The target is an alpha-carbonic anhydrase domain-containing protein from Pseudoalteromonas.

Target sequence: MSNDTEHTPNNEAINLVAYINPKAAYYQNCKSAIEEIMEITRQEPGCQRFELYENTTHTQLILIERFARQSAFDLHHRQPYTQAVYRLYQDALTCPPELHFLTEA

Starting binder, a nanobody numbered sequentially along its chain: QVQLQESGGGLVQPGGSLRLSCAASGFTVSEYSLSWVRQAPGEGREWVSRIDAFSGMEYYADSVKGRFTIARDNVKNTLYLLMDSLKSDDTAVYYCARSDGRRFRLSGLDYWGQGTQVTVSS

Computed backbone of the complex, before any changes:
């Protein structure tokens, strides 16, 4: 009887929503920085969704993302271009990025 | 069950230093994004610092940048906030909190400690 796969990573897709809250003076910088990495991110092995939205007042950026497995998510976050965006965030946001991981219903 | 317990607060003079600890049980600190949040008397909660599991990045509010350092000790399963060059404006109750990114919860910060008081006064 096979048993316990309850919490082992790694072959399950990673689905998330990321909320990005820039300081007003940095909103366009953050939006542009994310836009610049969207195509190359979508070409990463295992990136299945990487979509940018903003709220109707243009005060919050929203990323909807899907990676095929944990290793694809980790790969994305190791990329120099992703790290550059996160470094911008360190000075440009009112609070850190909020990542909400989801399971399929 | 997930628990967070802060300690290390106290009374310190301006310019002094403190190290806050947040002992975690029921989860591994290296697998989650963790935050420090503070609340001064009569004020709302103010985010102070965060360390992300996946990006490796540390974030600081402008008011504490260069003075505070967030860190994790995976052996002790503990989050720290190292506070240097303390000012009277840093007087607050400090909380550690965890993002529940691996469960069916929908909120950002969903597990909180009870807080530890930091008072900066001469």
């Amino acid at each position: 009887m096979s048993n316990d796969t309850e919490h082992t990573p790694n072959n399950e897709a990673i689905n998330l929503v990321a909320y990005i809250n820039p300081k007003a003076a940095y909103y366009q910088n953050c939006k542009s920085a994310i836009e610049e990495i969207m195509e190359i991110t979508r070409q990463e092995p295992g990136c299945q969704r990487f979509e940018l939205y903003e709220n109707t007042t243009h005060t919050q950026l929203i990323l909807i993302e899907r990676f095929a497995r944990q290793s694809a998510f980790d790969l994305h976050h190791r990329q120099p271009y992703t790290q550059a965006v996160y470094r911008l965030y360190q000075d440009a946001l009112t609070c850190p990025p909020e990542l909400h991981f989801l399971t399929e219903a | 069950q997930v628990q967070l317990q802060e300690s290390g607060g106290g009374l310190v003079q301006p310019g002094g230093s403190l190290r806050l600890s947040c002992a975690a049980s029921g989860f591994t600190v290296s697998e989650y994004s963790l935050s420090w949040v503070r609340q001064a008397p009569g004020e709302g909660r103010e985010w102070v610092s965060r360390i992300d599991a996946f990006s490796g990045m540390e974030y600081y509010a402008d008011s504490v940048k260069g003075r505070f350092t967030i860190a994790r000790d995976n052996v002790k399963n503990t989050l720290y906030l190292l506070m240097d060059s303390l000012k009277s404006d840093d007087t607050a109750v400090y909380y550690c909190a965890r993002s529940d990114g691996r469960r069916f919860r929908l909120s950002g910060l969903d597990y909180w400690g009870q807080g530890t008081q930091v008072t900066v006064s001469s």

All structures and effects described here are computed predictions, plausible but untested by experiment.

## Mutant 1: Ser55

The first change is serine 55 to threonine, in the binder's CDR2 loop. The serine rests against target Tyr86, and its backbone hydrogen-bonds to target Gln83. Swap in threonine and the binder is predicted to end up weaker. No reliable pose emerges, though the extra methyl group may crowd the site. The starting design remains the template, the best design so far.

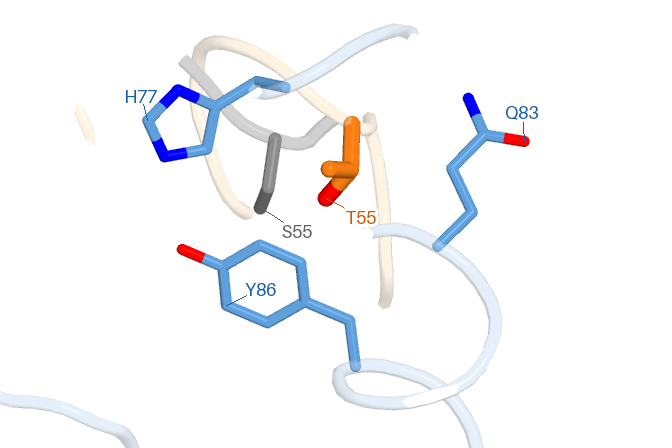
Serine 55 to threonine, with the old side chain gray, the new one orange, and target His77, Gln83 and Tyr86 blue. These views use one predicted model apiece and draw its polar contacts as dashes; only those that persist from model to model count as bonds in the text.

## Mutant 2: Phe54

Phenylalanine 54 to tyrosine adds a hydroxyl to a CDR2 ring that touches target Phe73 and Phe101. The mutant's predicted affinity increases. The ring now lies against target Phe73 and His77, and its polar tip probably suits the histidine. Tyr54 joins the template.

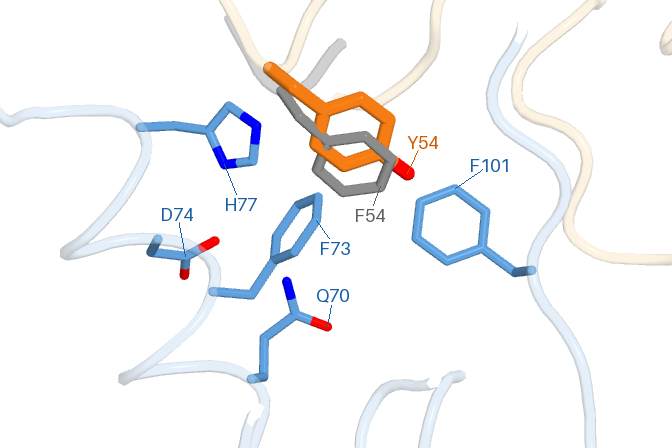
Phenylalanine 54 to tyrosine, near target Phe73, His77 and Phe101.

## Mutant 3: Phe104

In CDR3, phenylalanine 104 to leucine replaces a ring resting on target Leu102. With leucine, modelled binding comes out stronger than for the template. The binder repositions and the leucine meets target Phe101, suggesting that a smaller hydrophobic group settles in more easily. Leu104 is kept.

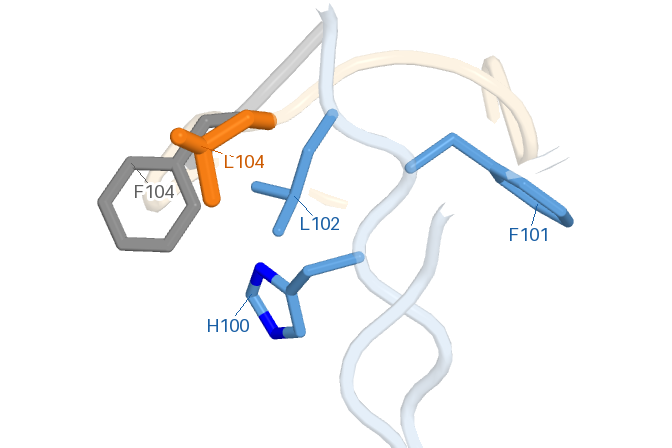
Phenylalanine 104 to leucine, beside target His100, Phe101 and Leu102.

## Mutant 4: Glu31

Glutamate 31 to tyrosine modifies a CDR1 residue with no lasting target contact. Predicted affinity falls sharply, and the template stands. The mutant cannot be placed reliably, so contacts do not explain the loss.

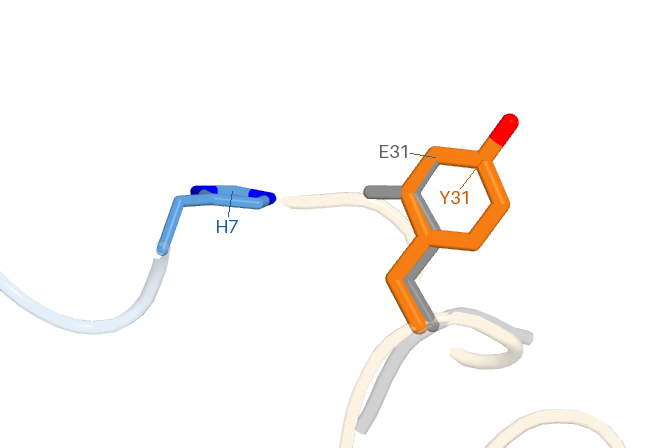
Glutamate 31 to tyrosine, overlaid on the template's pose near target His7.

## Mutant 5: Ser55

Consider serine 55 to methionine, at the binder position touching target Gln83 and Tyr86. It badly hurts predicted binding and is dropped. No dependable pose results, but together with threonine it suggests that there is little room here.

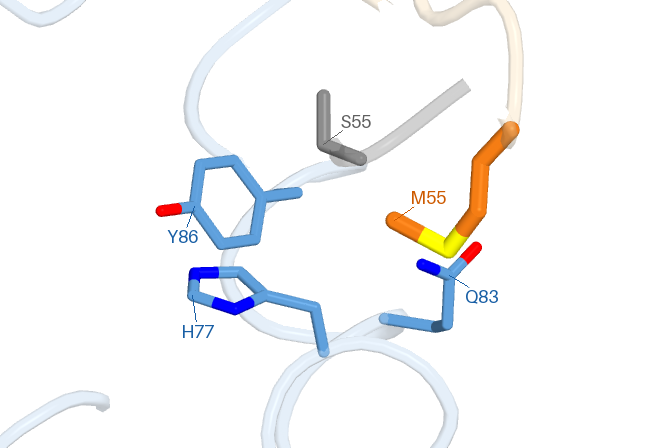
Serine 55 to methionine, overlaid on the template's pose near target His77, Gln83 and Tyr86.

## Mutant 6: Ser55

Serine 55 to threonine returns, now in the template carrying Tyr54 and Leu104, where the serine still meets target Gln83 and Tyr86. Computed binding goes down, so serine stays. In a shifted pose, threonine touches target Tyr86 but loses the backbone hydrogen bond to Gln83. A new contact between binder Trp47 and target Cys95 apparently does not compensate.

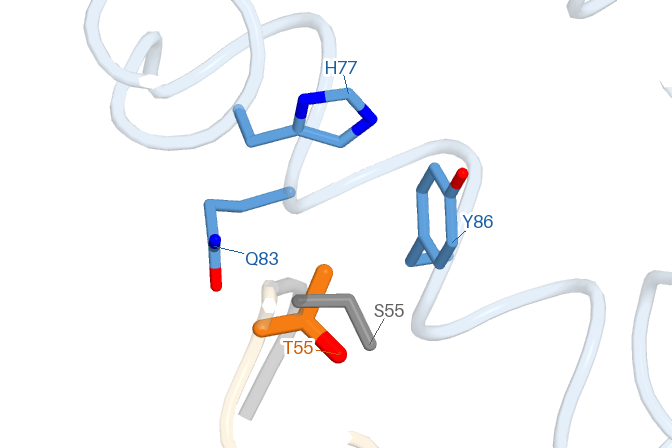
Serine 55 to threonine, beside target His77, Gln83 and Tyr86.

## Mutant 7: Leu104

Leucine 104 to tryptophan enlarges the binder side chain lying against target Phe101. Swap it in and the expected result is a weaker binder. The pose moves, and the indole only grazes target Phe101 and Thr103, probably because it is too bulky to nestle in. The template keeps leucine.

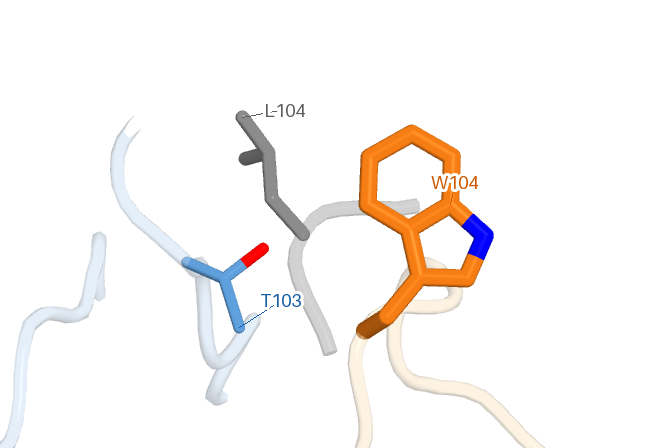
Leucine 104 to tryptophan near target Thr103, with the template overlaid on the new pose.

## Mutant 8: Arg105

Arginine 105 to serine shortens a CDR3 residue that only brushes target His100. Predicted affinity increases greatly, and Ser105 enters the template. The serine sits against target Glu98, while binder Arg103 gains contact with target His100. Removing a long, poorly engaged side chain seems to let the loop lie better along the target strand.

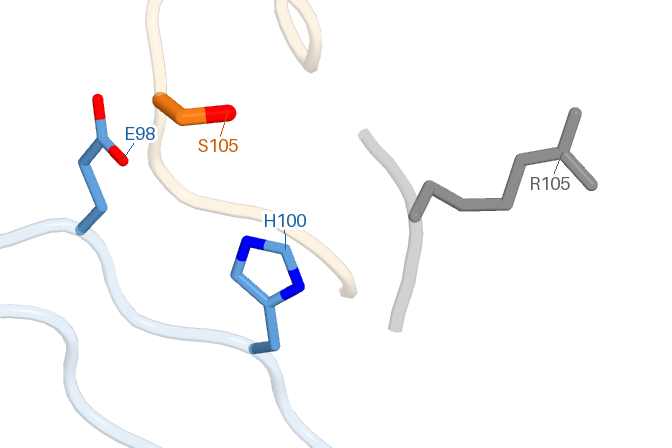
Arginine 105 to serine near target Glu98 and His100, with the template overlaid on the new pose.

## Mutant 9: Arg103

Arginine 103 to tyrosine alters the binder residue now leaning on target His100. With tyrosine, predicted binding comes out about equal to that of the template, which is retained. The ring touches the same histidine, so this contact probably depends more on surface than on charge.

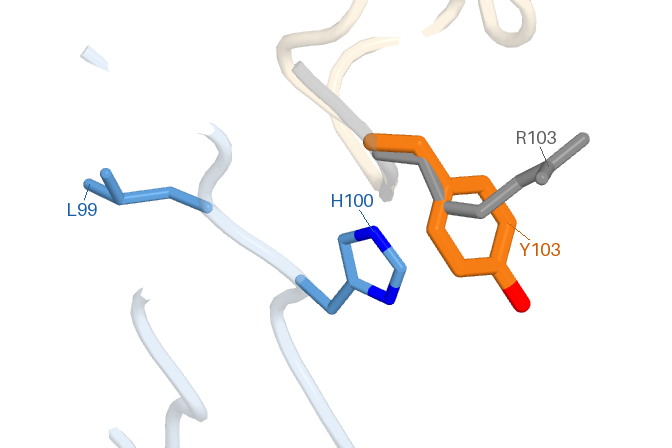
Arginine 103 to tyrosine, beside target Leu99 and His100.

## Mutant 10: Leu104

The binder is next modified through leucine 104 to asparagine. In the current template, the leucine rests on target Leu99, and their backbones share a hydrogen bond. Computed affinity falls steeply, so leucine stays. There is no trustworthy pose, but a polar amide of similar size is presumably a poor partner for a hydrophobic neighbor.

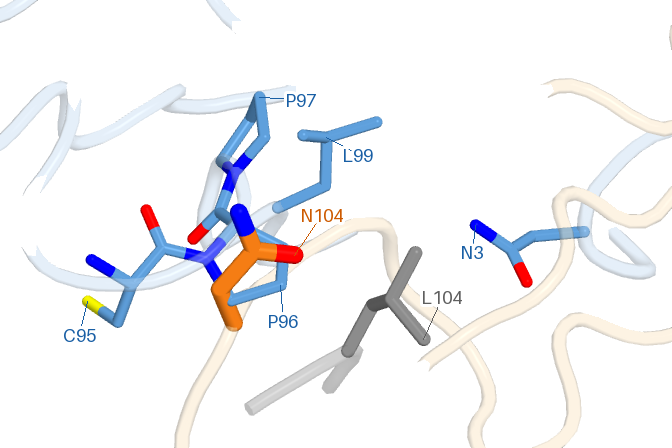
Leucine 104 to asparagine, overlaid on the template's pose near target Pro96, Pro97 and Leu99.

## Mutant 11: Glu31

Take glutamate 31 to aspartate, which shortens a binder residue lacking a steady partner. It leaves predicted binding about the same and is not adopted. The aspartate touches target Asn3 to no evident benefit. Unlike tyrosine, it preserves the charge and adds no bulk, which may explain the tolerance.

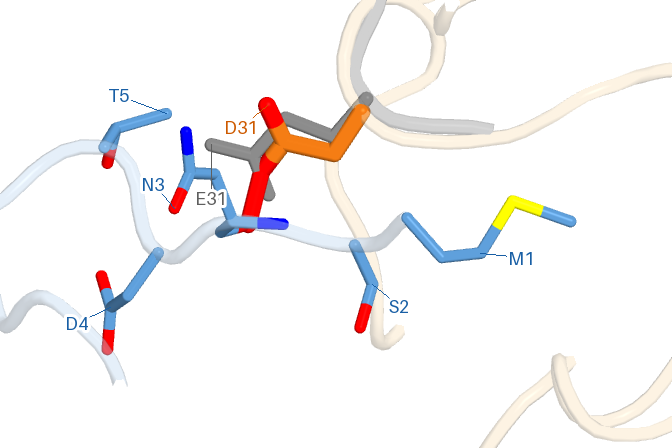
Glutamate 31 to aspartate, near target residues Met1 through Thr5.

## Mutant 12: Leu104

Leucine 104 to glycine strips the side chain from the binder's partner for target Leu99. Predicted binding goes far down, and the template stands. The pose shifts, and the glycine holds no stable contact. Binder Arg102, Arg103 and Ser105 also let go of target Phe101, His100 and Glu98, respectively. Leucine therefore appears to anchor this whole stretch of CDR3.

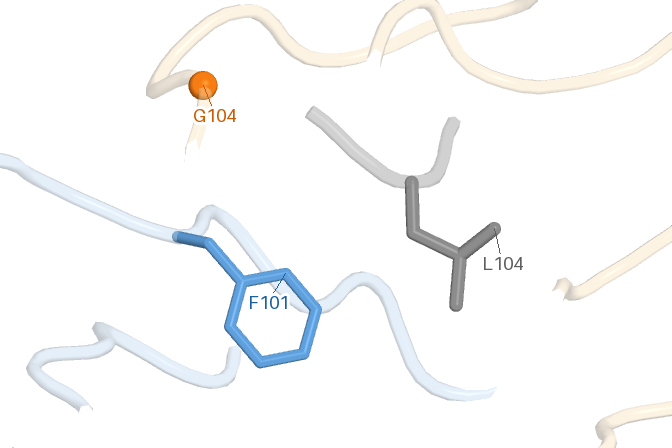
Leucine 104 to glycine near target Phe101, with the template overlaid on the new pose.

## Mutant 13: Met57

Methionine 57 to tryptophan alters a CDR2 residue lying across the target helix at Gln83, Tyr86, Arg87 and Gln90. Swap in tryptophan and the mutant is predicted to bind much like the template. The indole keeps these contacts and hydrogen-bonds to target Gln83, and binder Leu104 reaches target Glu6. However, binder Glu58 loses its backbone hydrogen bond to target Gln90, and binder Tyr59 leaves target Tyr89. Gains and losses plausibly cancel, and methionine stays.

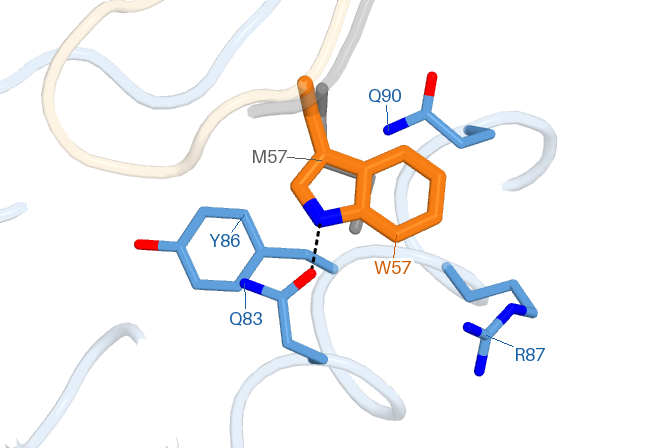
Methionine 57 to tryptophan, beside target Gln83, Tyr86, Arg87 and Gln90.

## Mutant 14: Arg50

Arginine 50 to tryptophan replaces a CDR2 residue that touches target Pro96 and hydrogen-bonds to the backbone of Pro97. Modelled affinity decreases greatly, so arginine is kept. Tryptophan meets target Cys95 and Pro96 without that bond. As the pose moves, binder Tyr54 leaves target Tyr86, and binder Tyr59 trades both prolines for a hydrogen bond to the Tyr86 backbone. The arginine likely helps keep CDR2 in register.

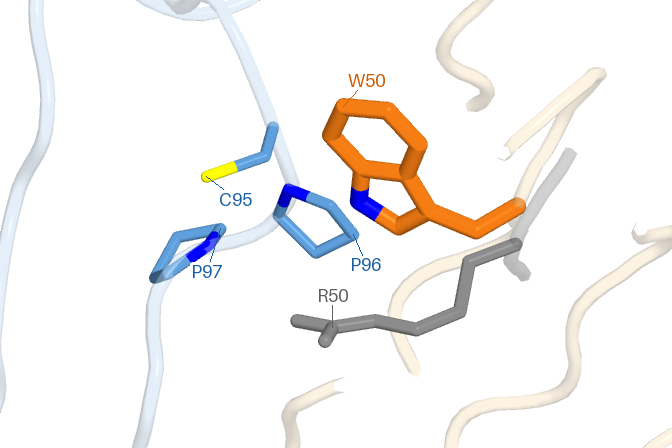
Arginine 50 to tryptophan, beside target Cys95, Pro96 and Pro97.

## Mutant 15: Tyr59

Tyrosine 59 to leucine removes a CDR2 ring spanning target Tyr89, Gln90, Pro96 and Pro97. With leucine, predicted binding comes out far weaker, and the change is discarded. Of those partners only Gln90 and Pro96 remain, suggesting that leucine lacks the breadth to bridge the helix and loop fully.

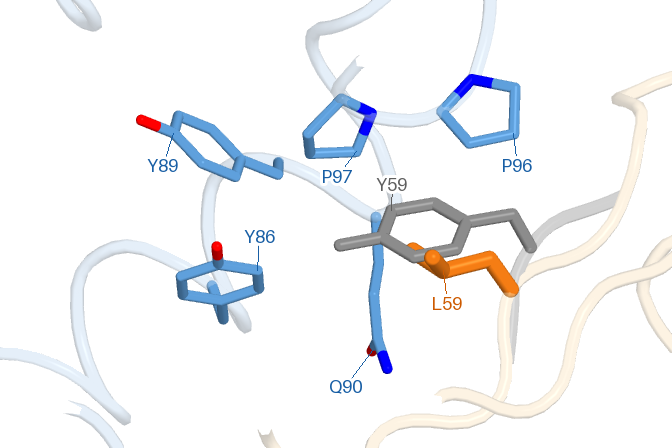
Tyrosine 59 to leucine, among target Tyr89, Gln90, Pro96 and Pro97.

## Mutant 16: Met57

Methionine 57 to serine trims the binder side chain covering target Gln83, Tyr86, Arg87 and Gln90. Expected affinity falls heavily, and the template is unchanged. The pose is uncertain, but since tryptophan is tolerated, the helix probably needs a large, mostly nonpolar cover.

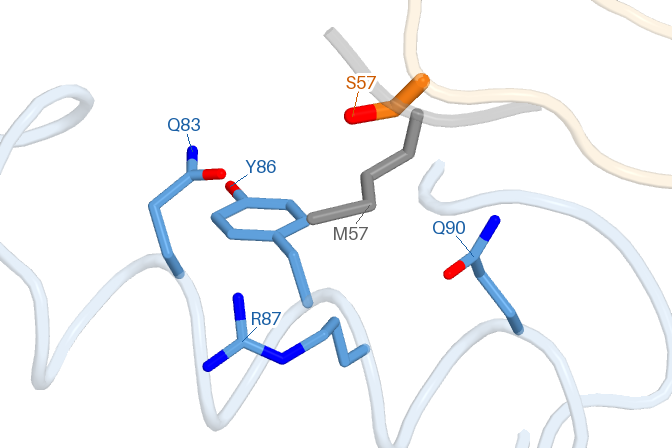
Methionine 57 to serine, overlaid on the template's pose near target Gln83, Tyr86, Arg87 and Gln90.

## Mutant 17: Ser30

Now consider serine 30 to aspartate, at a CDR1 position with no persistent target contact. It makes little difference to predicted binding and is not kept. The aspartate also finds no partner, which likely explains the result, although binder Tyr32 picks up target Glu6.

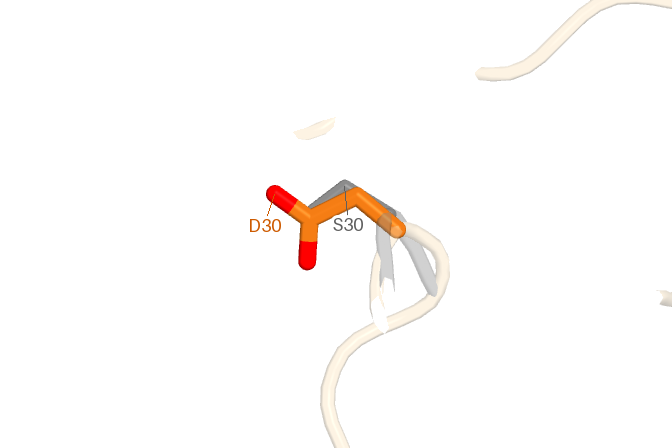
Serine 30 to aspartate, with no target residue close enough to draw.

## Mutant 18: Ser33

Serine 33 to histidine puts a ring at another CDR1 position without a steady target partner. Computed binding goes down sharply, so serine remains. With no reliable pose, contacts give no explanation, though the ring may crowd its surroundings.

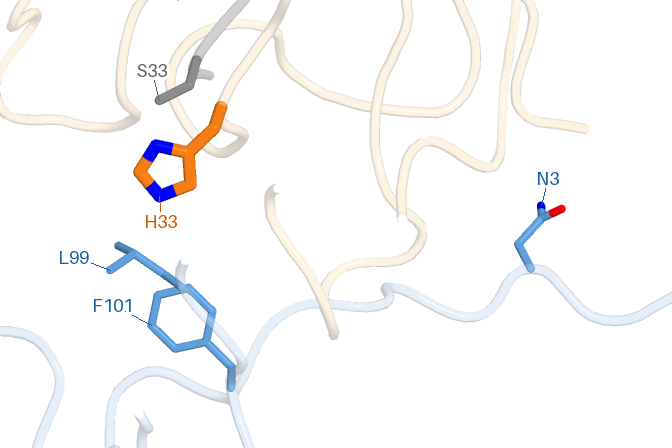
Serine 33 to histidine, near target Asn3, Leu99 and Phe101.

## Mutant 19: Arg102

Arginine 102 to alanine truncates a CDR3 residue whose backbone hydrogen-bonds to that of target Phe101. Swap in alanine and predicted binding ends up about level with the template, which stands. The bond survives, so the arginine side chain appears dispensable.

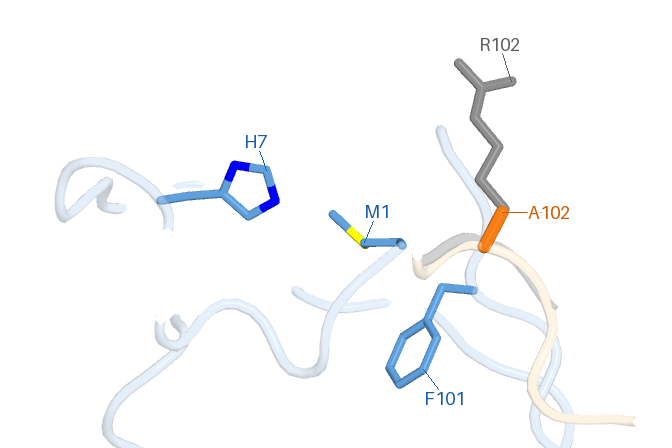
Arginine 102 to alanine, near target Met1, His7 and Phe101.

## The resulting design

The best design combines phenylalanine 54 to tyrosine, phenylalanine 104 to leucine and arginine 105 to serine. It is predicted to bind far better than the starting design, with a confidently modelled interface.

Final sequence: QVQLQESGGGLVQPGGSLRLSCAASGFTVSEYSLSWVRQAPGEGREWVSRIDAYSGMEYYADSVKGRFTIARDNVKNTLYLLMDSLKSDDTAVYYCARSDGRRLSLSGLDYWGQGTQVTVSS

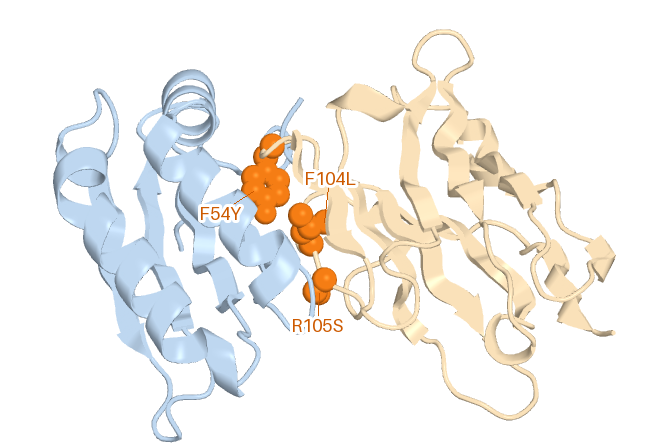
The final complex, with the target pale blue, the binder pale orange and the changed side chains as orange spheres.

## What the target asks of a binder

The predictions favor a binder that engages two regions. On the target's helical face and adjoining proline loop, CDR2 does best with arginine at 50 to reach the backbone of target Pro97, tyrosine at 54 against target Phe73 and His77, and a small serine at 55. Position 57 needs a large side chain, methionine or tryptophan, across the helix, and 59 favors a tyrosine ring bridging helix and loop.

Along the target strand from Glu98 to Phe101, CDR3 pairs through its backbone at 102 and 104. The predictions favor a medium-sized hydrophobic leucine at 104 and serine over arginine at 105, while tolerating alanine at 102 and tyrosine at 103.

They argue against enlarging binder Ser55, shrinking Met57 or Tyr59, placing tryptophan at 50, or making 104 aromatic, polar or glycine. In CDR1, aspartate is acceptable at 30 or 31, but tyrosine at 31 and histidine at 33 are strongly disfavored, so a position without a steady contact is not necessarily free to vary.